# Editing a minibinder against a bacterial anti-sigma factor antagonist

Target, a bacterial anti-sigma factor antagonist: MEIISSQFKHCDVVKVVGRLDSSTAPALIDQLNKITDENRYKIVMDFSELTFISSAGLRVLISTLKNCKRYNRGELVLASLAPNILSVFDLAGFTVIFKIYPDVLTAVGAF

Starting minibinder, 70 residues: PTDEELDESYRRLAEERLKGGKKSDVINLMHEVKASEHPERFFVIVFMVMRQSPKLRPFLKLAAEIFLSN

Modelled complex:
Amino acid sequence: MEIISSQFKHCDVVKVVGRLDSSTAPALIDQLNKITDENRYKIVMDFSELTFISSAGLRVLISTLKNCKRYNRGELVLASLAPNILSVFDLAGFTVIFKIYPDVLTAVGAF
Amino acid sequence: PTDEELDESYRRLAEERLKGGKKSDVINLMHEVKASEHPERFFVIVFMVMRQSPKLRPFLKLAAEIFLSN
Repeated sequence: MEIISSQFKHCDVVKVVGRLDSSTAPALIDQLNKITDENRYKIVMDFSELTFISSAGLRVLISTLKNCKRYNRGELVLASLAPNILSVFDLAGFTVIFKIYPDVLTAVGAF
Repeated sequence: PTDEELDESYRRLAEERLKGGKKSDVINLMHEVKASEHPERFFVIVFMVMRQSPKLRPFLKLAAEIFLSN
């Protein structure tokens, strides 16, 4: 798994390449905490190269979303989900939890 | 306990709390979830239990809003 983080004027974009599971989730939460510890709460997850997500990965996303939304400070949004990943999210009902955009540019523009 | 035992414990609790199928059951359970030792793990399981029930499905957004508050 590879994590690529970029800071933009109004948000951060965090790209995850490969699998987000129990073995890789700790690295992602560490990177997201670096952002929120600097009081930055507007985050776009770029999932264009995400191939798999487990419940451990979902828990990282939910925990960070909760942190970002506290006191109306921001939000964690998702972008560029492959159809197989989106289908899993939709079937689990998590589309009511996360805002999902077709691409990173659209998600960034919404901030 | 193992992760499987913990998940099974949360599933059983969610099913027991939600068997009445009422909005108040969802609200009360979500406060229990937020106060639990593993709130995110418990929340994922509760959400999956609710998703499978037509009676509870209308309350999914409410459950998420409660969980994400504060």

The site on the target has a hydrophobic patch formed by Ile62, Leu65, Ala92, Gly93, Phe94, Val96 and Ile97, together with basic Arg59 and Lys66 and acidic Asp90. The starting binder covers it with helices 3 and 4.

All structures and binding outcomes here come from computation, with nothing measured in the lab. Each candidate is made from the best design so far, called the reference, and compared with it.

## Ser36Asp/Val46Ala

Binder Ser36, in a loop, and Val46, in helix 3, have no consistent contact with the target. Predicted binding is reduced, and the candidate has no reliable placement. Contacts do not explain this, though alanine might weaken the binder's internal packing.

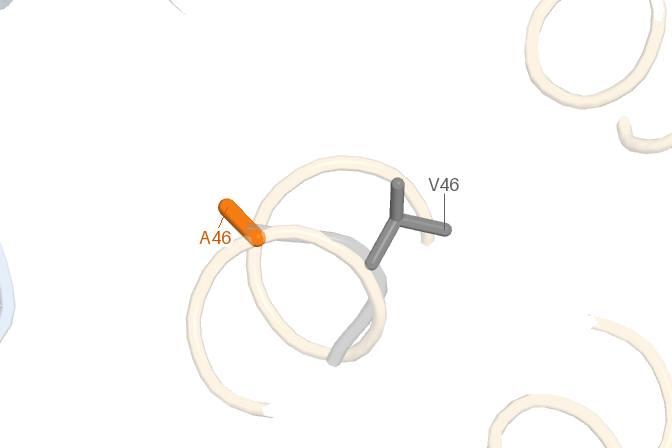
Val46Ala laid onto the reference pose, with no target residue close enough to draw; close-ups show old side chains in gray, new ones in orange and target residues in blue. Here and below, any dashes link polar atoms that lie close in one sampled model; some don't hold up in repeat predictions, and the text doesn't count them.

## Phe47Tyr/Arg51Leu

In helix 3, Phe47 lies against target Gly93, Phe94, Val96 and Ile97, while Arg51 touches target Ala92 and hydrogen-bonds to the Asp90 backbone. The candidate comes out behind in the prediction, its position uncertain. Tyrosine may bury a hydroxyl in a nonpolar patch, and leucine cannot replace arginine's hydrogen bond.

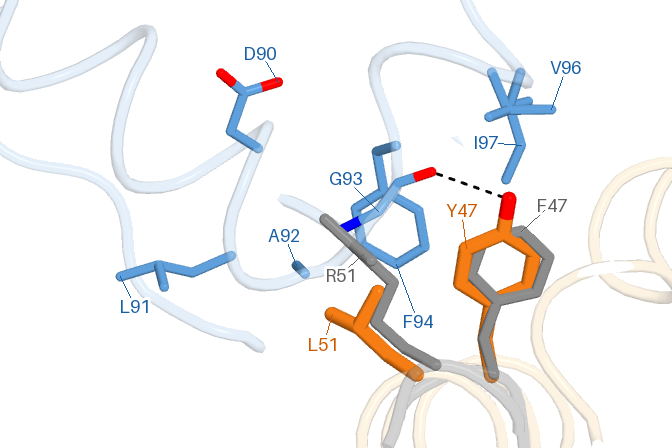
Phe47Tyr/Arg51Leu with target Asp90, Ala92, Phe94 and Ile97.

## Val44Ala/Leu68Ala

Val44 in helix 3 touches target Phe94, and Leu68 in helix 4 meets target Leu65 and Lys66. Predicted binding is essentially unchanged, and the reference stays. The binder shifts: Ala44 meets target Ala92, Ala68 grazes target Lys66 and Ile97, and Phe43 trades target Ile62 for Gly93 and Phe94. Binder Glu40 gains a salt bridge to target Arg59. These rearrangements may offset the smaller side chains.

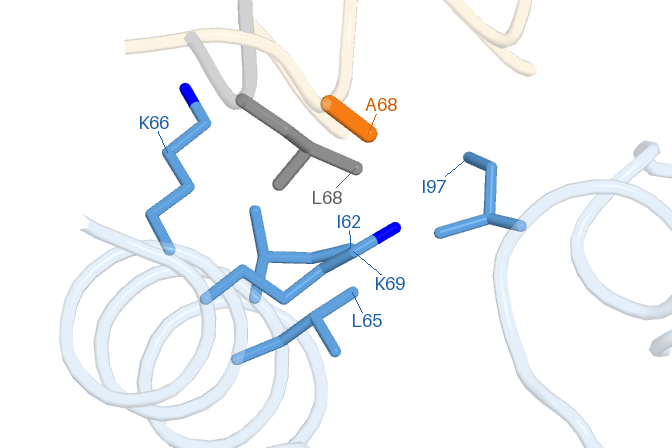
Leu68Ala with target Leu65, Lys66 and Ile97.

## Glu40Arg/Phe43Val

Both edits fall in helix 3, where Glu40 rests on target Arg59 and Ser63, and Phe43 on target Ile62 and Ile97. The predicted effect is strongly negative, with no dependable binding geometry. Charge repulsion from target Arg59 and lost hydrophobic bulk are both plausible causes.

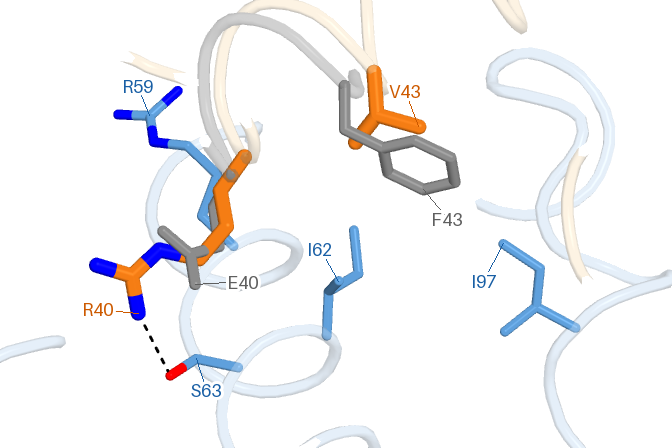
Glu40Arg/Phe43Val with target Arg59, Ile62, Ser63 and Ile97.

## Phe43Trp/Phe67Tyr

Binder Phe43 spans target Ile62 and Ile97, and Phe67 in helix 4 contacts target Ile62 and Lys66. Predicted binding is greatly reduced, and the binder cannot be placed with confidence. The larger indole may crowd the patch, or the added hydroxyl may fit poorly; this pair cannot separate the two.

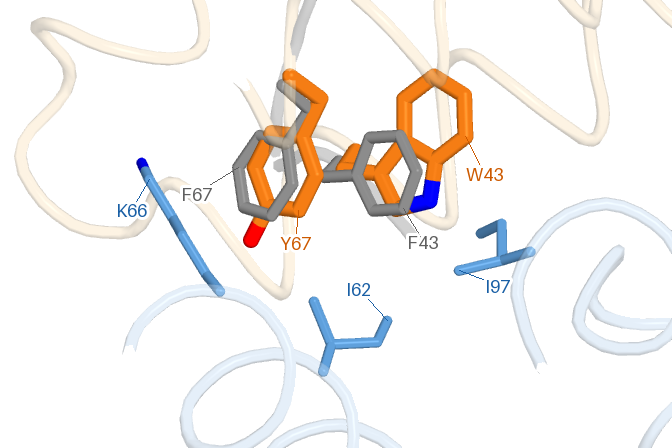
Phe43Trp/Phe67Tyr with target Ile62, Lys66 and Ile97.

## Phe67Gln/Leu68Val

These helix 4 neighbors together cover target Ile62, Leu65 and Lys66. The candidate falls far behind in the prediction and lacks a reliable pose. Polar glutamine and shorter valine probably cover this surface less well.

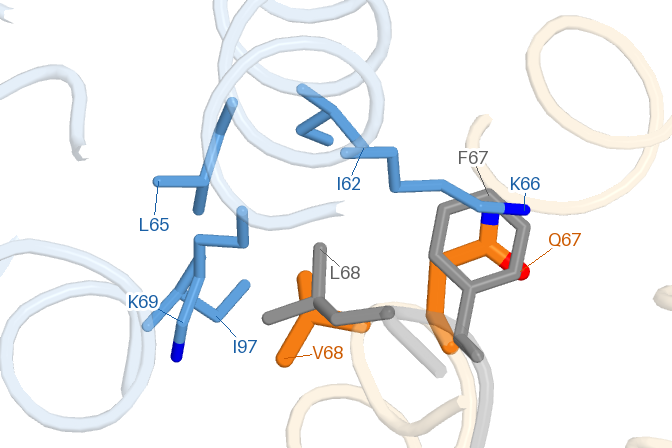
Phe67Gln/Leu68Val with target Ile62, Leu65 and Lys66.

## Glu40Gln/Leu68Asn

Binder Glu40 sits against target Arg59 and Ser63, and Leu68 against target Leu65 and Lys66. Predicted binding is sharply reduced, leaving the arrangement uncertain. Glutamine removes a charge complementary to the target arginine and asparagine makes a nonpolar contact polar, so either could contribute.

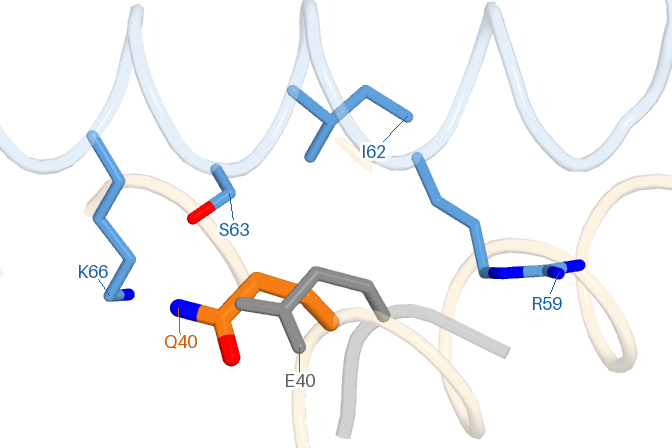
Glu40Gln with target Arg59, Ile62, Ser63 and Lys66.

## Glu40Ser/Phe67Glu

Here Glu40, beside target Arg59 and Ser63, changes along with Phe67, which lies on target Ile62 and Lys66. The predicted effect is large and negative, and no trustworthy pose emerges. Any attraction between the new glutamate and the target lysine seems insufficient to replace the ring and the original acid.

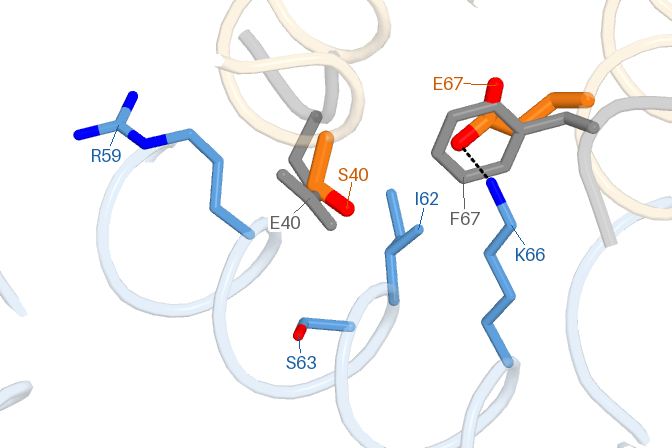
Glu40Ser/Phe67Glu with target Arg59, Ile62, Ser63 and Lys66.

## Arg41Gln/Ala64Ile

Arg41 in helix 3 touches target Arg59 despite their like charges, and Ala64 in helix 4 just reaches target Ile97. This candidate comes out behind in the prediction. Gln41 keeps the arginine contact, and Ile64 meets target Val96 and Ile97. Binder Asp3 gains a salt bridge to target Arg59, and Asn70 touches target Arg70. These favorable-looking contacts leave the loss unexplained.

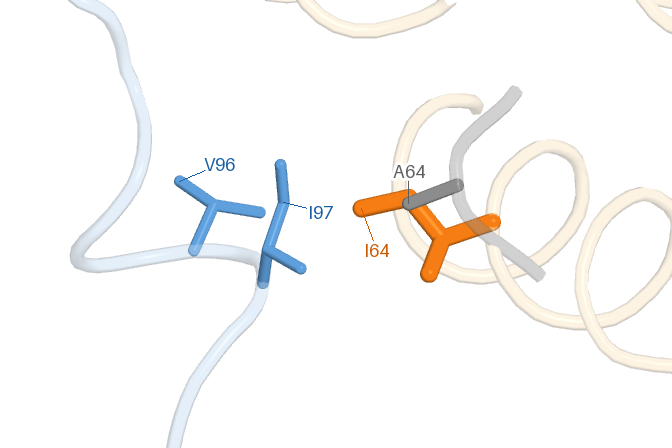
Ala64Ile with target Val96 and Ile97.

## Phe47Trp/Leu68Glu

Binder Phe47 covers the target loop around Phe94, while Leu68 contacts target Leu65 and Lys66. Predicted binding is much reduced, with no well-defined placement. Tryptophan may be too large for the loop, and glutamate too polar for the target leucine.

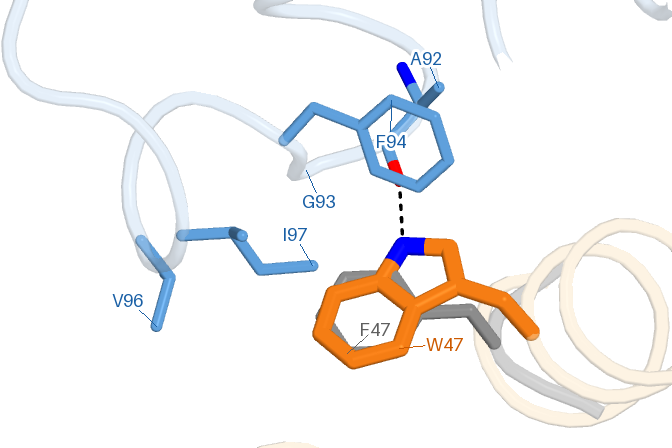
Phe47Trp with target Gly93, Phe94, Val96 and Ile97.

## Asp3Glu/Phe47Met

Asp3 in helix 1 has no lasting target contact, whereas Phe47 touches target Gly93, Phe94, Val96 and Ile97. The candidate comes out far ahead in the prediction and becomes the reference. Met47 contacts just Phe94 and Ile97 on the target, Glu3 has no steady partner, and binder Arg51 leaves target Ala92. Flexible methionine may fit the loop better than a rigid ring, though neither edit is tested alone.

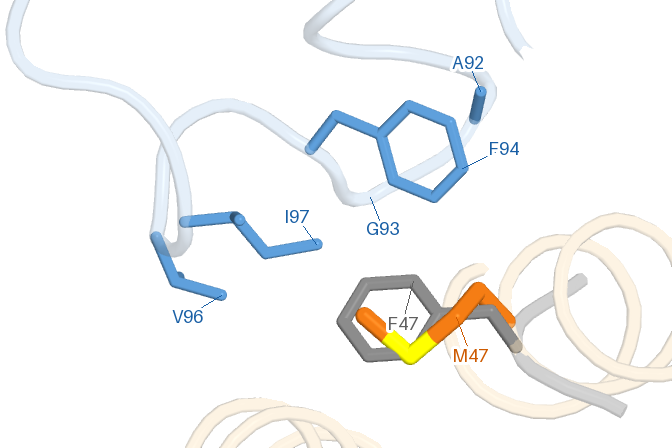
Phe47Met with target Gly93, Phe94, Val96 and Ile97.

## Arg41Tyr/Phe67Gly

In the new reference, Arg41 adjoins target Arg59 and Phe67 rests on target Ile62. The predicted effect is negative. Tyr41 still touches target Arg59, which gains a salt bridge from binder Glu3, but Gly67 only brushes target Lys66. Losing the ring and putting glycine in a helix may outweigh the better charge balance.

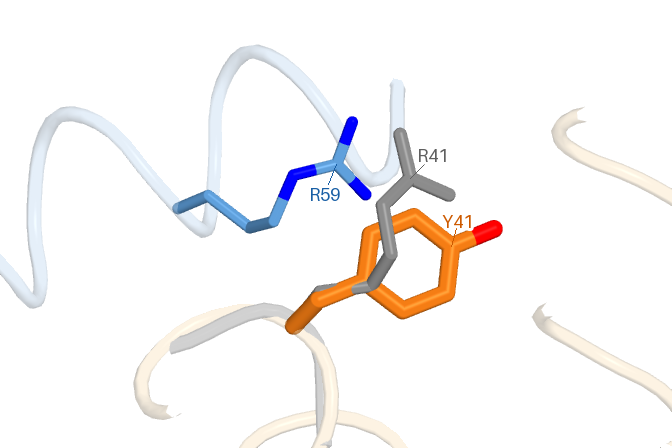
Arg41Tyr with target Arg59.

## Glu40Arg/Asn70His

Binder Glu40 contacts target Arg59 and Ser63, and the terminal Asn70 grazes target Arg70. Predicted binding is greatly reduced. Arg40 keeps the same partners, His70 settles against target Arg70, and binder Phe67 gains a backbone hydrogen bond to target Lys66. Repulsion between Arg40 and target Arg59 is a likely cost, consistent with the earlier Glu40Arg candidate.

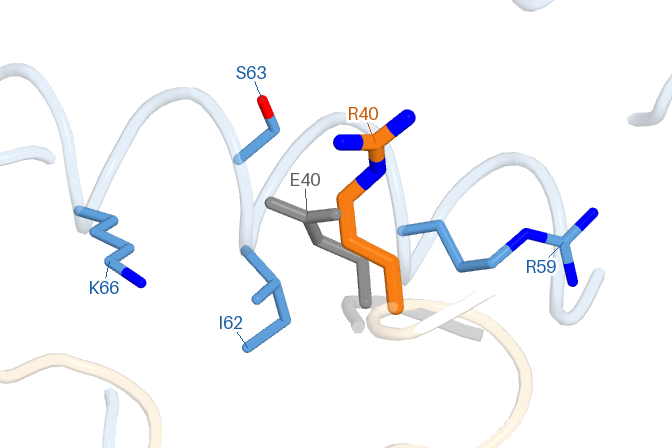
Glu40Arg with target Arg59, Ile62, Ser63 and Lys66.

## Met47Val/Ala64Leu

Binder Met47 lies on target Phe94 and Ile97, and Ala64 also touches that isoleucine. The candidate lands far behind in the prediction, without a credible pose. Short, branched valine may lack methionine's reach, while leucine may crowd a space suited to alanine.

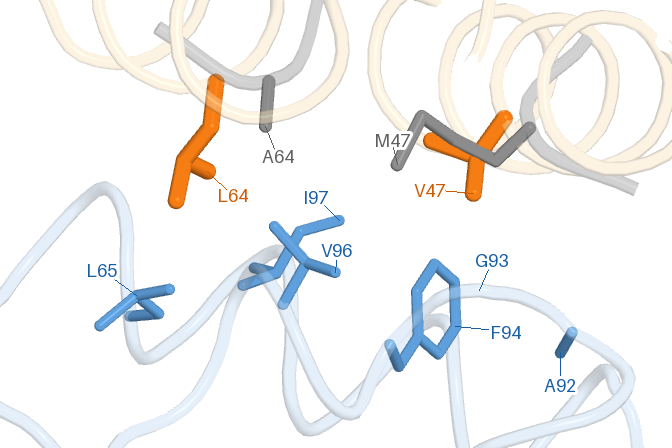
Met47Val/Ala64Leu with target Leu65, Phe94, Val96 and Ile97.

## Met47Leu/Asn70Trp

Met47 contacts target Phe94 and Ile97, while Asn70 lightly touches target Arg70. The predicted effect is strongly negative. Leu47 retains methionine's partners, and Trp70 lies against target Lys66 with a backbone hydrogen bond. Binder Leu60 and Lys61 reach target Val96, but Glu40 loses its packing against target Arg59. Leucine's branching or tryptophan's bulk may disturb the fit.

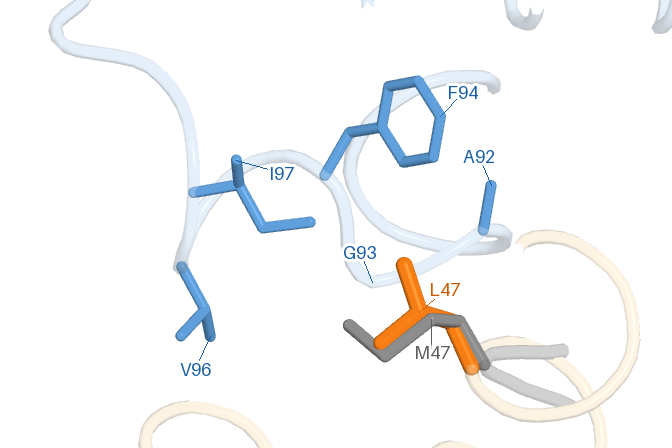
Met47Leu with target Gly93, Phe94, Val96 and Ile97.

## Ile45Ala/Phe67Tyr

Ile45 in helix 3 makes no regular target contact, and Phe67 touches target Ile62. Predicted binding is improved, and both edits enter the reference. Ala45 stays off the interface, Tyr67 keeps target Ile62 and adds a backbone hydrogen bond to Lys66, and binder Glu3 forms a salt bridge with target Arg59. These polar contacts may account for the gain. Tyrosine's acceptance here suggests that Phe43Trp drove the earlier Phe43Trp/Phe67Tyr loss, although the surrounding sequence differs.

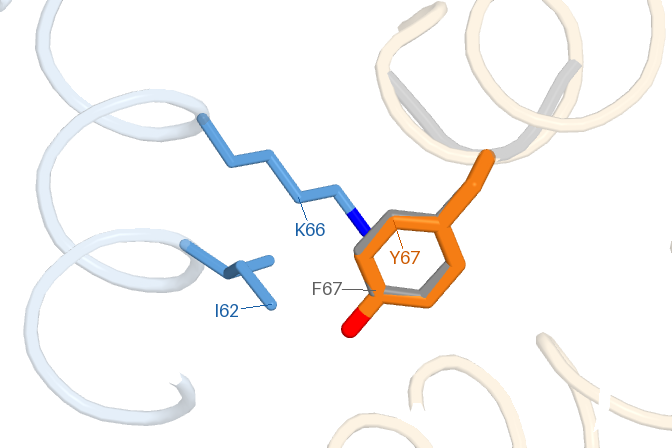
Phe67Tyr with target Ile62 and Lys66.

## Met30Ile/His38Glu

Neither Met30 in helix 2 nor His38 in the following loop consistently touches the target. The candidate comes out ahead in the prediction and is the new reference. Both positions remain outside the interface. Elsewhere, binder Asp7 hydrogen-bonds to target Ser55, Glu40 meets target Ser63, and Tyr67 exchanges its hydrogen bond to target Lys66 for packing. The benefit is probably indirect, through internal packing or added negative charge facing a basic site.

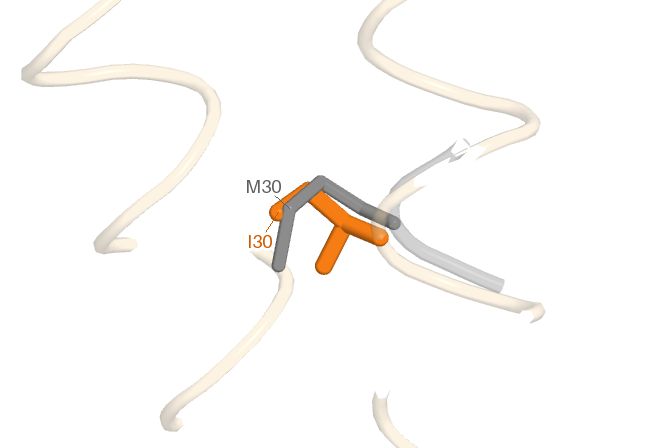
Met30Ile, with no target residue near enough to draw.

## Met47Leu/Arg51Leu

Met47 sits on target Phe94 and Ile97. Binder Arg51 now engages target Asp90 through a salt bridge and a hydrogen bond to its backbone, and lies along Leu91, Ala92 and Gly93. Predicted binding is sharply reduced. Leu47 keeps its partners, but Leu51 retains only target Ala92 and Gly93. Binder Met48, Gln52 and Ala64 also lose contacts, while Glu40 and Asn70 gain some. Losing the polar anchor is a plausible cause, and leucine may again fit position 47 poorly.

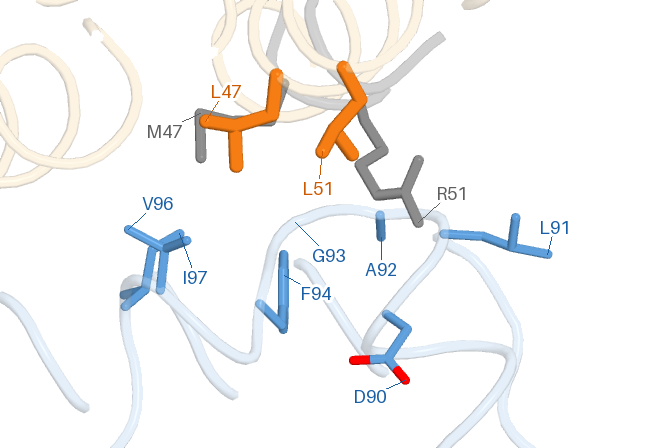
Met47Leu/Arg51Leu with target Asp90, Ala92, Phe94 and Ile97.

## Asp7Glu/Arg41Leu

Asp7 in helix 1 hydrogen-bonds to target Ser55 and forms a salt bridge with target Arg59, which binder Arg41 also touches. This candidate comes out far behind in the prediction. Glu7 preserves both interactions, Leu41 meets target Arg59 without repulsion, and binder Asn70 gains contact with target Arg70. The contacts offer no explanation for the drop.

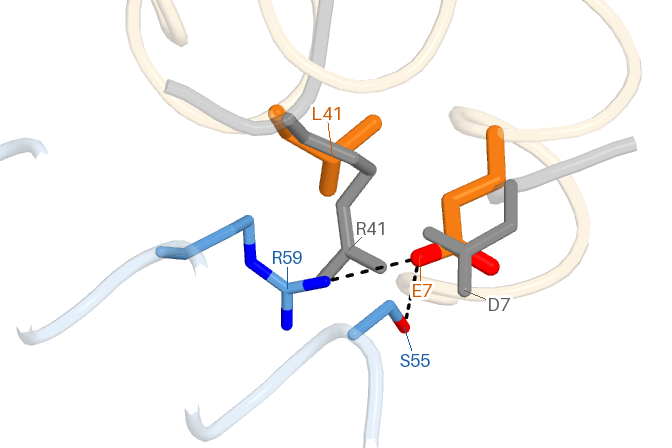
Asp7Glu/Arg41Leu with target Ser55 and Arg59.

## Asp3Glu/Met30Ile/His38Glu/Ile45Ala/Phe47Met/Phe67Tyr

The best design overall carries these six edits. It comes out far ahead of the start in the prediction, with a confidently modelled interface.

Final sequence: PTEEELDESYRRLAEERLKGGKKSDVINLIHEVKASEEPERFFVAVMMVMRQSPKLRPFLKLAAEIYLSN

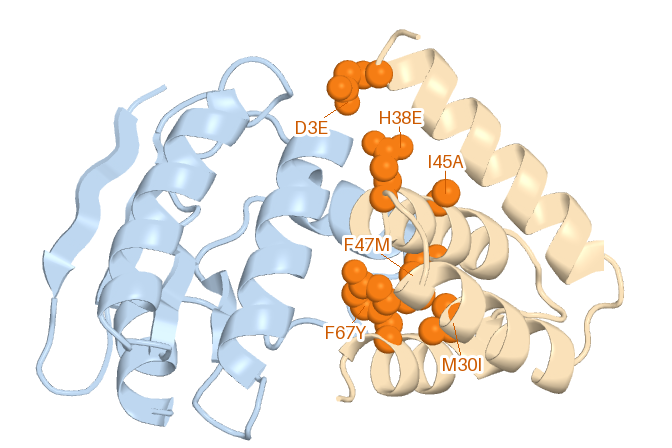
The whole final complex, with the target pale blue, the binder pale orange and side chains that differ from the start as orange spheres.

## What this target wants from a binder

The predictions favor a closely fitted hydrophobic center: binder Phe43 on target Ile62 and Ile97, and flexible Met47 on target Phe94 and Ile97. On helix 4, they favor an aromatic ring at 67 against target Ile62 and Lys66, small alanine at 64, and a nonpolar residue at 68. Alanines at 44 and 68 are tolerated together.

Around this center, they favor acidic binder residues at 3, 7 and 40 near target Arg59, and Arg51 paired with target Asp90. Edits come in pairs throughout, so each single-position preference is an inference.

The predictions argue against removing or reversing the charge at binder position 40, resizing Phe43, placing branched or larger aromatic residues at 47, removing the ring at 67, or making 68 polar. Extra contacts alone are a poor guide, and no candidate that replaces Arg41 comes out ahead, despite its like-charged neighbor on the target.